# Mutating a minibinder against a MarR family regulator

The starting design is a helical minibinder of 92 residues that rests mainly through helices 3 and 4 on its target, a MarR family DNA-binding transcriptional regulator from Actinomycetes. All structures and binding outcomes here are computed, and none has been measured.

Starting design: MGEEERKRVIARLREVYQALIRLVMEGKVDEAFEVFRENLGFLKRVLDGEKIEVLEEYARMDLEKGKKRAVAFILEYVASLNRSRIYELEAQ

Target: MAEAELSPADALAQLSFLVHARIEAHSGARGLSVTQIRMLGILRDRTPLIGELGARLGLDKSSISGLVGRAARRGLVERVPSAQDRRAIHVQLTDAGRALASSVQADVEADVDTILAPLGTREAALLVHLASLLLAAQPEPGTPGTLGTG

Here is the predicted structure of the unmutated complex.
């Protein structure tokens, strides 16, 4: 056996560790946890209720409240009361939070492009397509097109 | 690319990006795919054209099979490519 092929479990786990390490490095460079970066990524396109944000991140009420609080103290997000339900709180990015999220996204995408560079364009697109099919089949909490990890 | 063309490209990329995200979030995946198709020529010129062509092929195949969640993932990726390109062009 000149070259052993990875089992499906090993292949997926090793790729997951590789990508997660790159995300962790870029978030760490900004003094942010991976979970905080995932939150900022979700908020680029949405202004969810805090409970919805927690559900997407797989966090309970106290954990998401703490996460949002820490991000707010850094000036990256803000709580916005819902006009339609005064008991409901939306979360949105500040201008500084949006700039930071965009910067991290650009760095992560550059690293992922490097990881995918040994593949041709069609092969890399096929990988994304297959991942999309697999994620779409999962119950929850997959987040389409964001930096969120599952 | 001249400055006025750059501004027009950025404006159109932003329009496409916002439409895709809005429609996907509203669950209107068929309409979102139509936005992608209507702008295909433009996106192929200003983004990685081969990548855009292949993503359209996969999204169309999945839509024909009724796999709307998978199509939504592909269209959000297309939207992210728009957003990244805007970022690049604004830095010039």
């Amino acid at each position: 056996m000149a070259e052993a092929e990875l089992s499906p479990a090993d292949a997926l786990a090793q790729l997951s560790f590789l990508v997660h390490a790159r995300i962790e490095a870029h978030s760490g460079a900004r003094g942010l946890s991976v979970t905080q970066i995932r939150m900022l990524g979700i908020l680029r396109d949405r202004t969810p209720l805090i409970g919805e944000l927690g559900a997407r991140l797989g966090l309970d009420k106290s954990s998401i409240s703490g996460l949002v609080g820490r991000a707010a103290r850094r000036g990256l997000v803000e709580r916005v009361p819902s006009a339609q339900d005064r008991r409901a709180i939306h979360v949105q990015l500040t201008d500084a939070g949006r700039a930071l999220a965009s910067s991290v996204q650009a760095d992560v995408e550059a690293d992922v492009d490097t990881i995918l560079a040994p593949l041709g364009t069609r092969e890399a697109a096929l990988l994304v397509h297959l991942a999309s099919l697999l994620l779409a089949a999962q119950p929850e909490p997959g987040t389409p097109g964001t930096l969120g990890t599952g | 690319m001249g400055e006025e063309e750059r501004k027009r490209v950025i404006a159109r990329l932003r329009e496409v990006y916002q439409a895709l995200i809005r429609l996907v979030m509203e669950g209107k995946v068929d309409e979102a795919f139509e936005v992608f198709r209507e702008n295909l020529g433009f996106l192929k010129r200003v983004l990685d054209g081969e990548k855009i062509e292949v993503l359209e092929e996969y999204a169309r195949m999945d839509l024909e099979k009724g796999k709307k969640r998978a199509v939504a993932f592909i269209l959000e990726y297309v939207a992210s490519l728009n957003r990244s390109r805007i970022y690049e062009l604004e830095a010039q």

On binder helix 3, V54, Y58 and D62 lie along the target helix from R122 to H129. Helix 4 sets F73 and Y77 against the target stretch from V128 to A136, then reaches target D45 and E109. Helix 1 meets target D45 and R46.

Each round mutates the parent sequence, meaning the best binder so far.

## Round 1: M25D

Which direction does binding move with M25D?

Prediction: Upward. On helix 1, M25 only rests against target R46, whereas aspartate forms salt bridges with target R46 and R56. Pairing a negative charge with these arginines seems to outweigh the loss of a hydrogen bond from binder Y17 to target D45. M25D is kept.

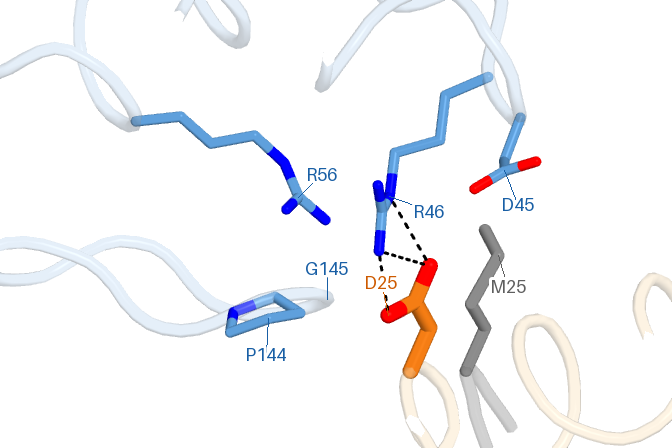
M25D near target D45, R46 and R56, with the old side chain gray, the new one orange and target residues blue. Each close-up shows one of several predicted models, with close polar atoms joined by dashes; the text counts only contacts that most of the models share.

## Round 2: S84R

Does S84R weaken binding?

Prediction: No, it strengthens it greatly. S84, on helix 4, hydrogen bonds to target E109. Arginine lies against that glutamate and forms salt bridges with both it and target D113, so length and positive charge appear to suit this acidic patch. S84R joins the parent sequence.

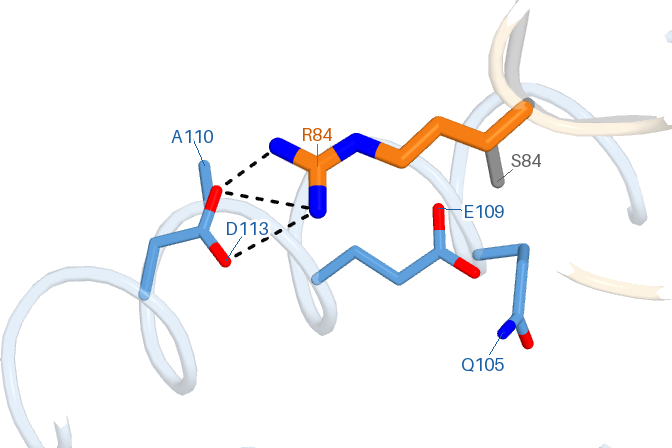
S84R beside target Q105, E109 and D113.

## Round 3: D62E/Y77M

Frankly, is D62E/Y77M bad news for binding?

Prediction: Yes, binding suffers badly. On helix 3, E62 retains the hydrogen bond and packing with target H129 and also reaches target L133. On helix 4, M77 meets target V128 as tyrosine does. These contacts do not explain the drop, and neither mutation can be blamed alone. Both are discarded.

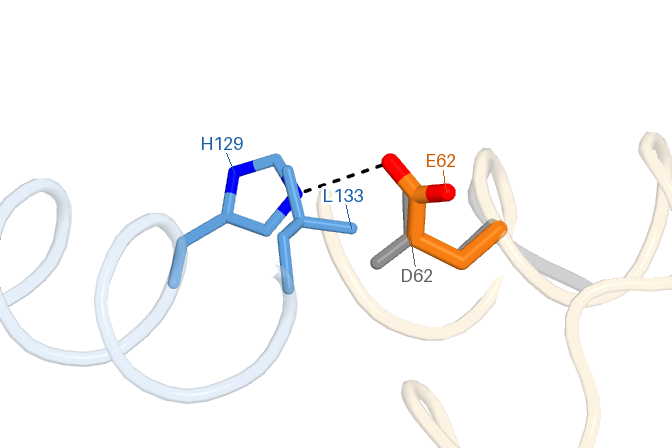
D62E beside target H129 and L133.

## Round 4: E50N

Could you tell me whether E50N is likely to hurt the interaction?

Prediction: Yes, it likely hurts it. E50, on helix 3, leans on target T121, which the shorter asparagine hardly reaches. Lost reach or lost charge may be responsible. Binder F73 picks up a contact with target P144, but the parent sequence keeps E50.

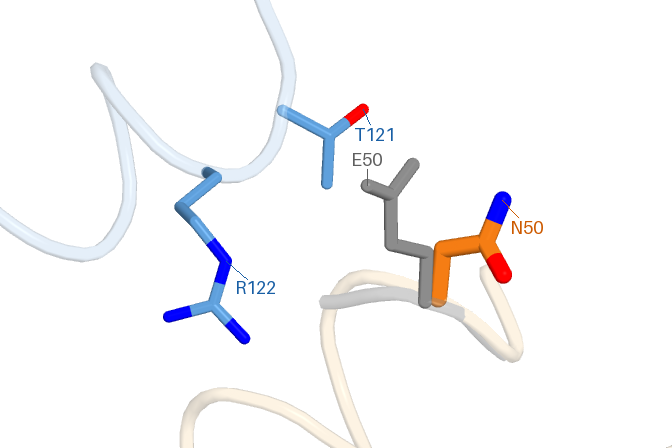
E50N near target T121 and R122.

## Round 5: D25R/R84N

Which way does binding move with D25R/R84N?

Prediction: Sharply downward. R25 gains a salt bridge and a backbone hydrogen bond with target D45, but gives up the bridges to target R46 and R56 and brings like charge close to the former. N84 loses the bridges to target E109 and D113, and binder Y87 slips off target S102. Poorer charge matching is the likely cause, though each mutation's share is unknown. Neither is kept.

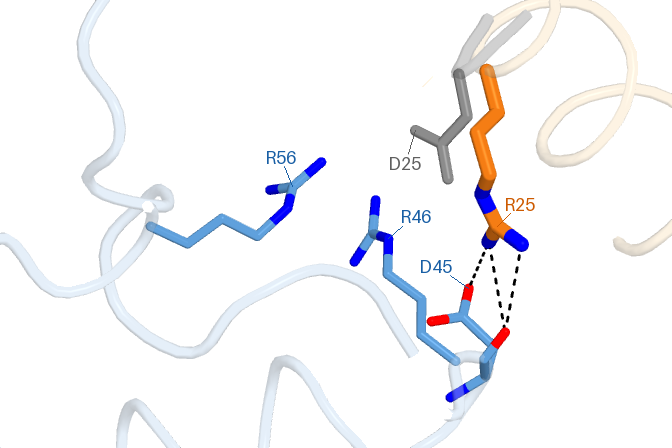
D25R with target D45, R46 and R56.

## Round 6: R83K

Does R83K weaken binding?

Prediction: Yes, it does. R83, on helix 4, lies against target R44 and D45, forming a salt bridge with the aspartate. Lysine preserves the bridge and still has the like charge of target R44 nearby, but no longer packs against it. Arginine's broad, flat tip may offer a fit that charge alone cannot. R83 stays.

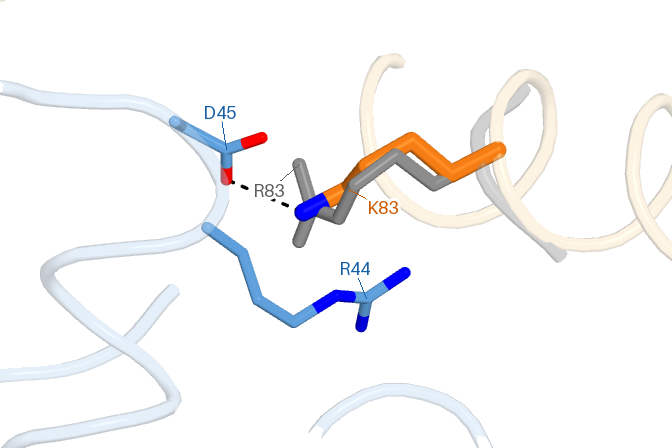
R83K next to target R44 and D45.

## Round 7: E76T

Honestly, is E76T bad news for binding?

Prediction: No, it's neutral news. E76, on helix 4, only grazes target R46 and P144. Threonine settles against target P144 and G145, and binder F73 also meets that proline. Contacts this near the target's chain end seem to add little, and E76T is not carried forward.

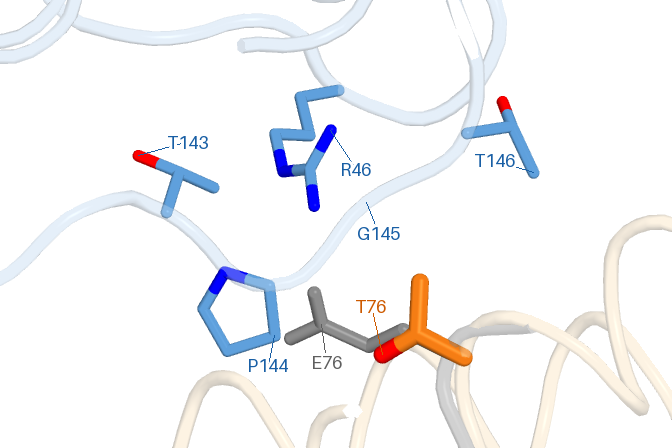
E76T near target R46, P144 and G145.

## Round 8: D62I

Would you mind saying whether D62I is likely to hurt the interaction?

Prediction: Yes, it probably does. Isoleucine touches target H129 and L133, and binder L55 gains contact with target A125, but aspartate's hydrogen bond to the histidine is gone. Extra nonpolar contact apparently cannot replace that polar pairing. D62 remains.

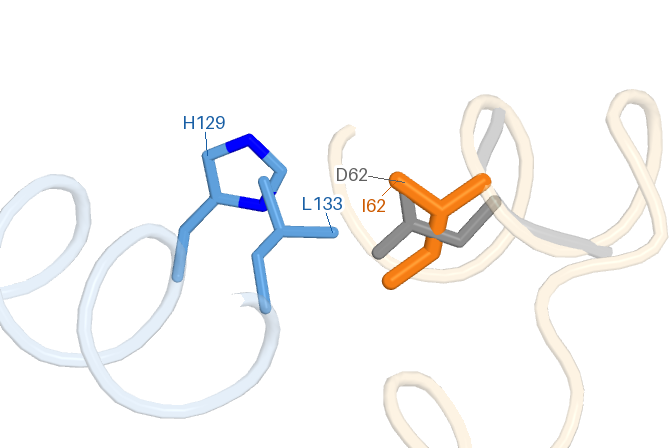
D62I with target H129 and L133.

## Round 9: R83V

In which direction does R83V move binding?

Prediction: Steeply downward. Valine makes no lasting contact with the target, losing both the packing and the salt bridge to target D45, although binder Y17 now touches that residue. The fall is larger than with lysine, which suggests that charge and reach both count. R83V is dropped.

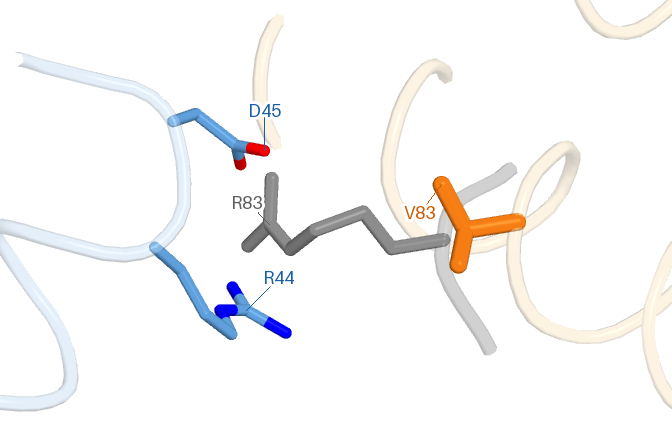
R83V near target R44 and D45.

## Round 10: V54S

Does V54S weaken binding?

Prediction: No, binding looks unaffected. V54, on helix 3, sits against target R122 and A125, which serine only skims. Binder L55 gains contact with target A125 and may compensate, or the valine may simply contribute little. The parent sequence is unchanged.

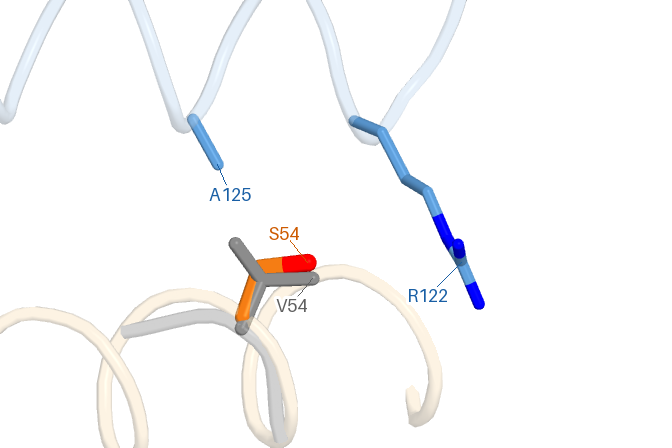
V54S beside target R122 and A125.

## Round 11: D62N

Plainly put, is D62N bad news for binding?

Prediction: Yes, binding suffers. Asparagine still hydrogen bonds to target H129, but lacks aspartate's charge and its packing against the ring. Taken with D62I, this suggests that neither a hydrogen bond nor packing is enough alone. D62 stays.

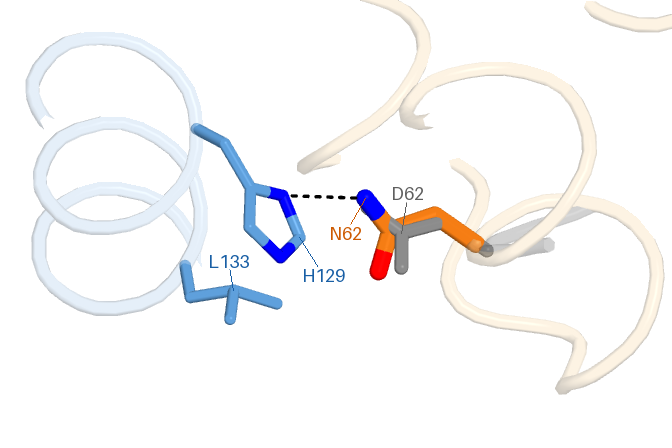
D62N near target H129 and L133.

## Round 12: D30E/F73G

Could you let me know whether D30E/F73G is likely to hurt the interaction?

Prediction: Yes, it likely hurts a great deal. Position 30, on helix 2, has no stable target contact with either residue. On helix 4, glycine removes the ring covering target S132, L135 and A136, leaves only a faint touch on target P144, and may loosen the helix. F73G is the likelier cause, but it is not tested alone. Both are discarded.

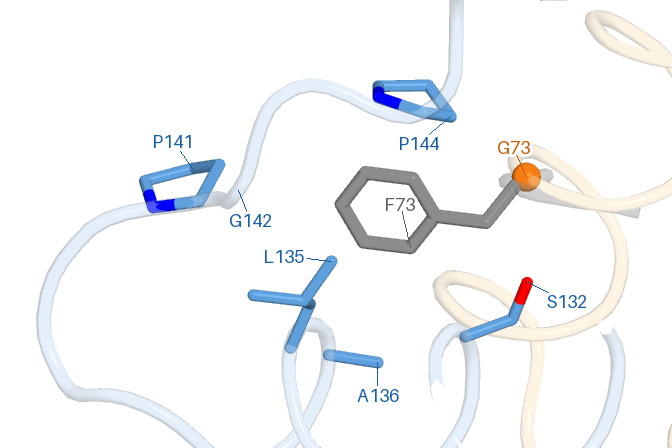
F73G with target S132, L135, A136 and P144.

## Round 13: F73Y

Where does binding move with F73Y?

Prediction: Nowhere; it stays about level. Tyrosine covers target S132, L135 and A136 as phenylalanine does, and adds target P144. Either aromatic ring seems to serve this patch. The parent sequence keeps F73 in this round.

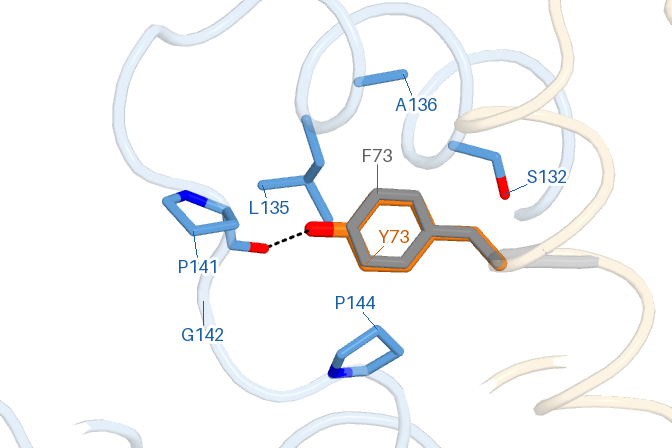
F73Y beside target S132, L135, A136 and P144.

## Round 14: E76Q

Does E76Q weaken binding?

Prediction: No, binding looks much the same. Glutamate brushes target R46 and P144, while glutamine brushes only the proline, which binder F73 now also contacts. As with E76T, removing this charge seems to cost little in this parent sequence. E76Q is not adopted.

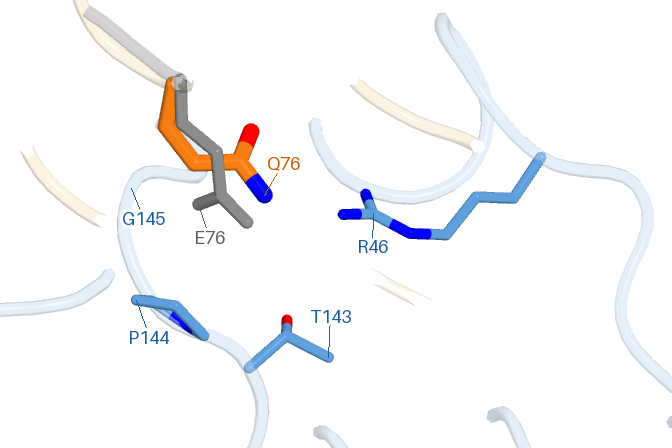
E76Q near target R46, P144 and G145.

## Round 15: K51H/F73Y

Candidly, is K51H/F73Y bad news for binding?

Prediction: No, good news: binding rises. K51, on helix 3, scarcely meets target T121. Histidine hydrogen bonds to that residue's backbone and side chain and nestles against target A124 and A125. Y73 keeps the ring contacts with target S132, L135 and A136.

Nearby, binder D48 gains a hydrogen bond to target T121, and binder E50 and L55 meet target R122 and A125 respectively, while binder E57 loses its salt bridge to target R122. Since F73Y alone is neutral, K51H probably drives the gain, though the two could cooperate. Both join the parent sequence.

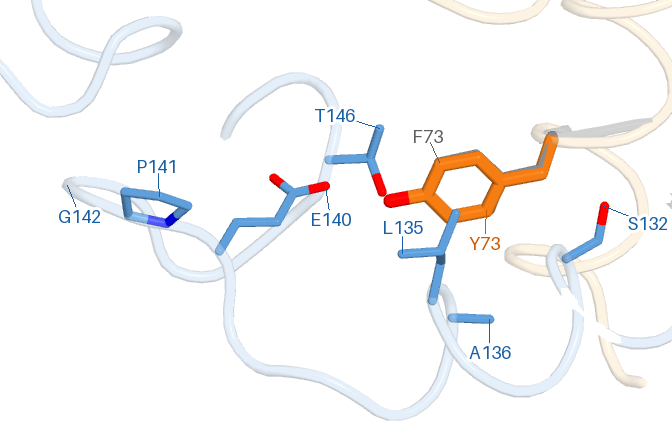
F73Y with target S132, L135, A136 and E140.

## Round 16: E26R/R83N

May I ask whether E26R/R83N is likely to hurt the interaction?

Prediction: Yes, it likely hurts it severely. Position 26, on helix 1, makes no consistent target contact before or after. N83 loses the salt bridge to target D45 and only grazes target R44, while binder Y17 gains a hydrogen bond to target D45. The loss fits the other results at position 83, though E26R may contribute. Neither is kept.

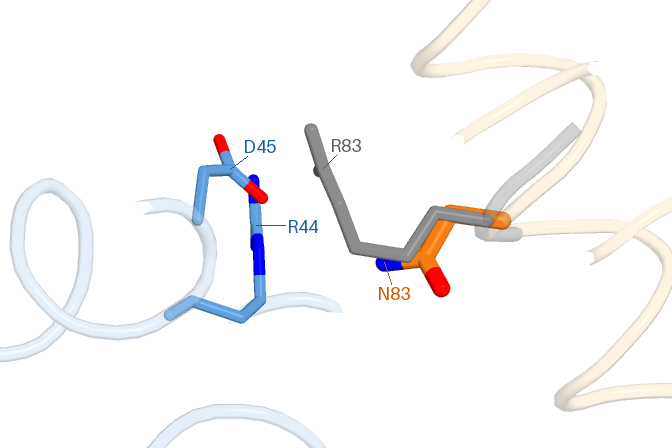
R83N beside target R44 and D45.

## The resulting design: M25D/K51H/F73Y/S84R

The best design comes from round 15. It is predicted to bind far better than the start, and its interface is modelled with confidence.

Final sequence: MGEEERKRVIARLREVYQALIRLVDEGKVDEAFEVFRENLGFLKRVLDGEHIEVLEEYARMDLEKGKKRAVAYILEYVASLNRRRIYELEAQ

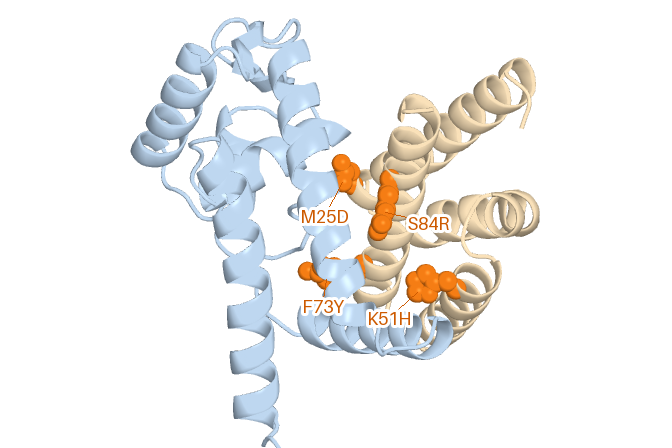
The whole final complex, with the target pale blue, the binder pale orange and the M25D/K51H/F73Y/S84R side chains as orange spheres.

## What does this target want from a binder?

The predictions favor charges matched to each patch: aspartate at binder position 25 for target R46 and R56, arginine at 84 for target E109 and D113, and arginine at 83 for target D45, where even lysine falls short.

Along the target helix from T121 to A136, they favor histidine at binder position 51, tested only alongside Y73, with glutamate at 50 and aspartate at 62. Either phenylalanine or tyrosine suits position 73. Position 54 tolerates serine, and 76 tolerates threonine or glutamine, although those tests precede the final model, where binder E76 forms a salt bridge with target R46.

The predictions argue against short, uncharged side chains at binder position 83, asparagine at 50, and isoleucine or asparagine at 62. They also strongly disfavor D25R/R84N, D62E/Y77M and D30E/F73G as pairs. Added contact around target P144 brings no clear predicted gain, so matching charges and hydrogen bonds at the main patches looks more useful.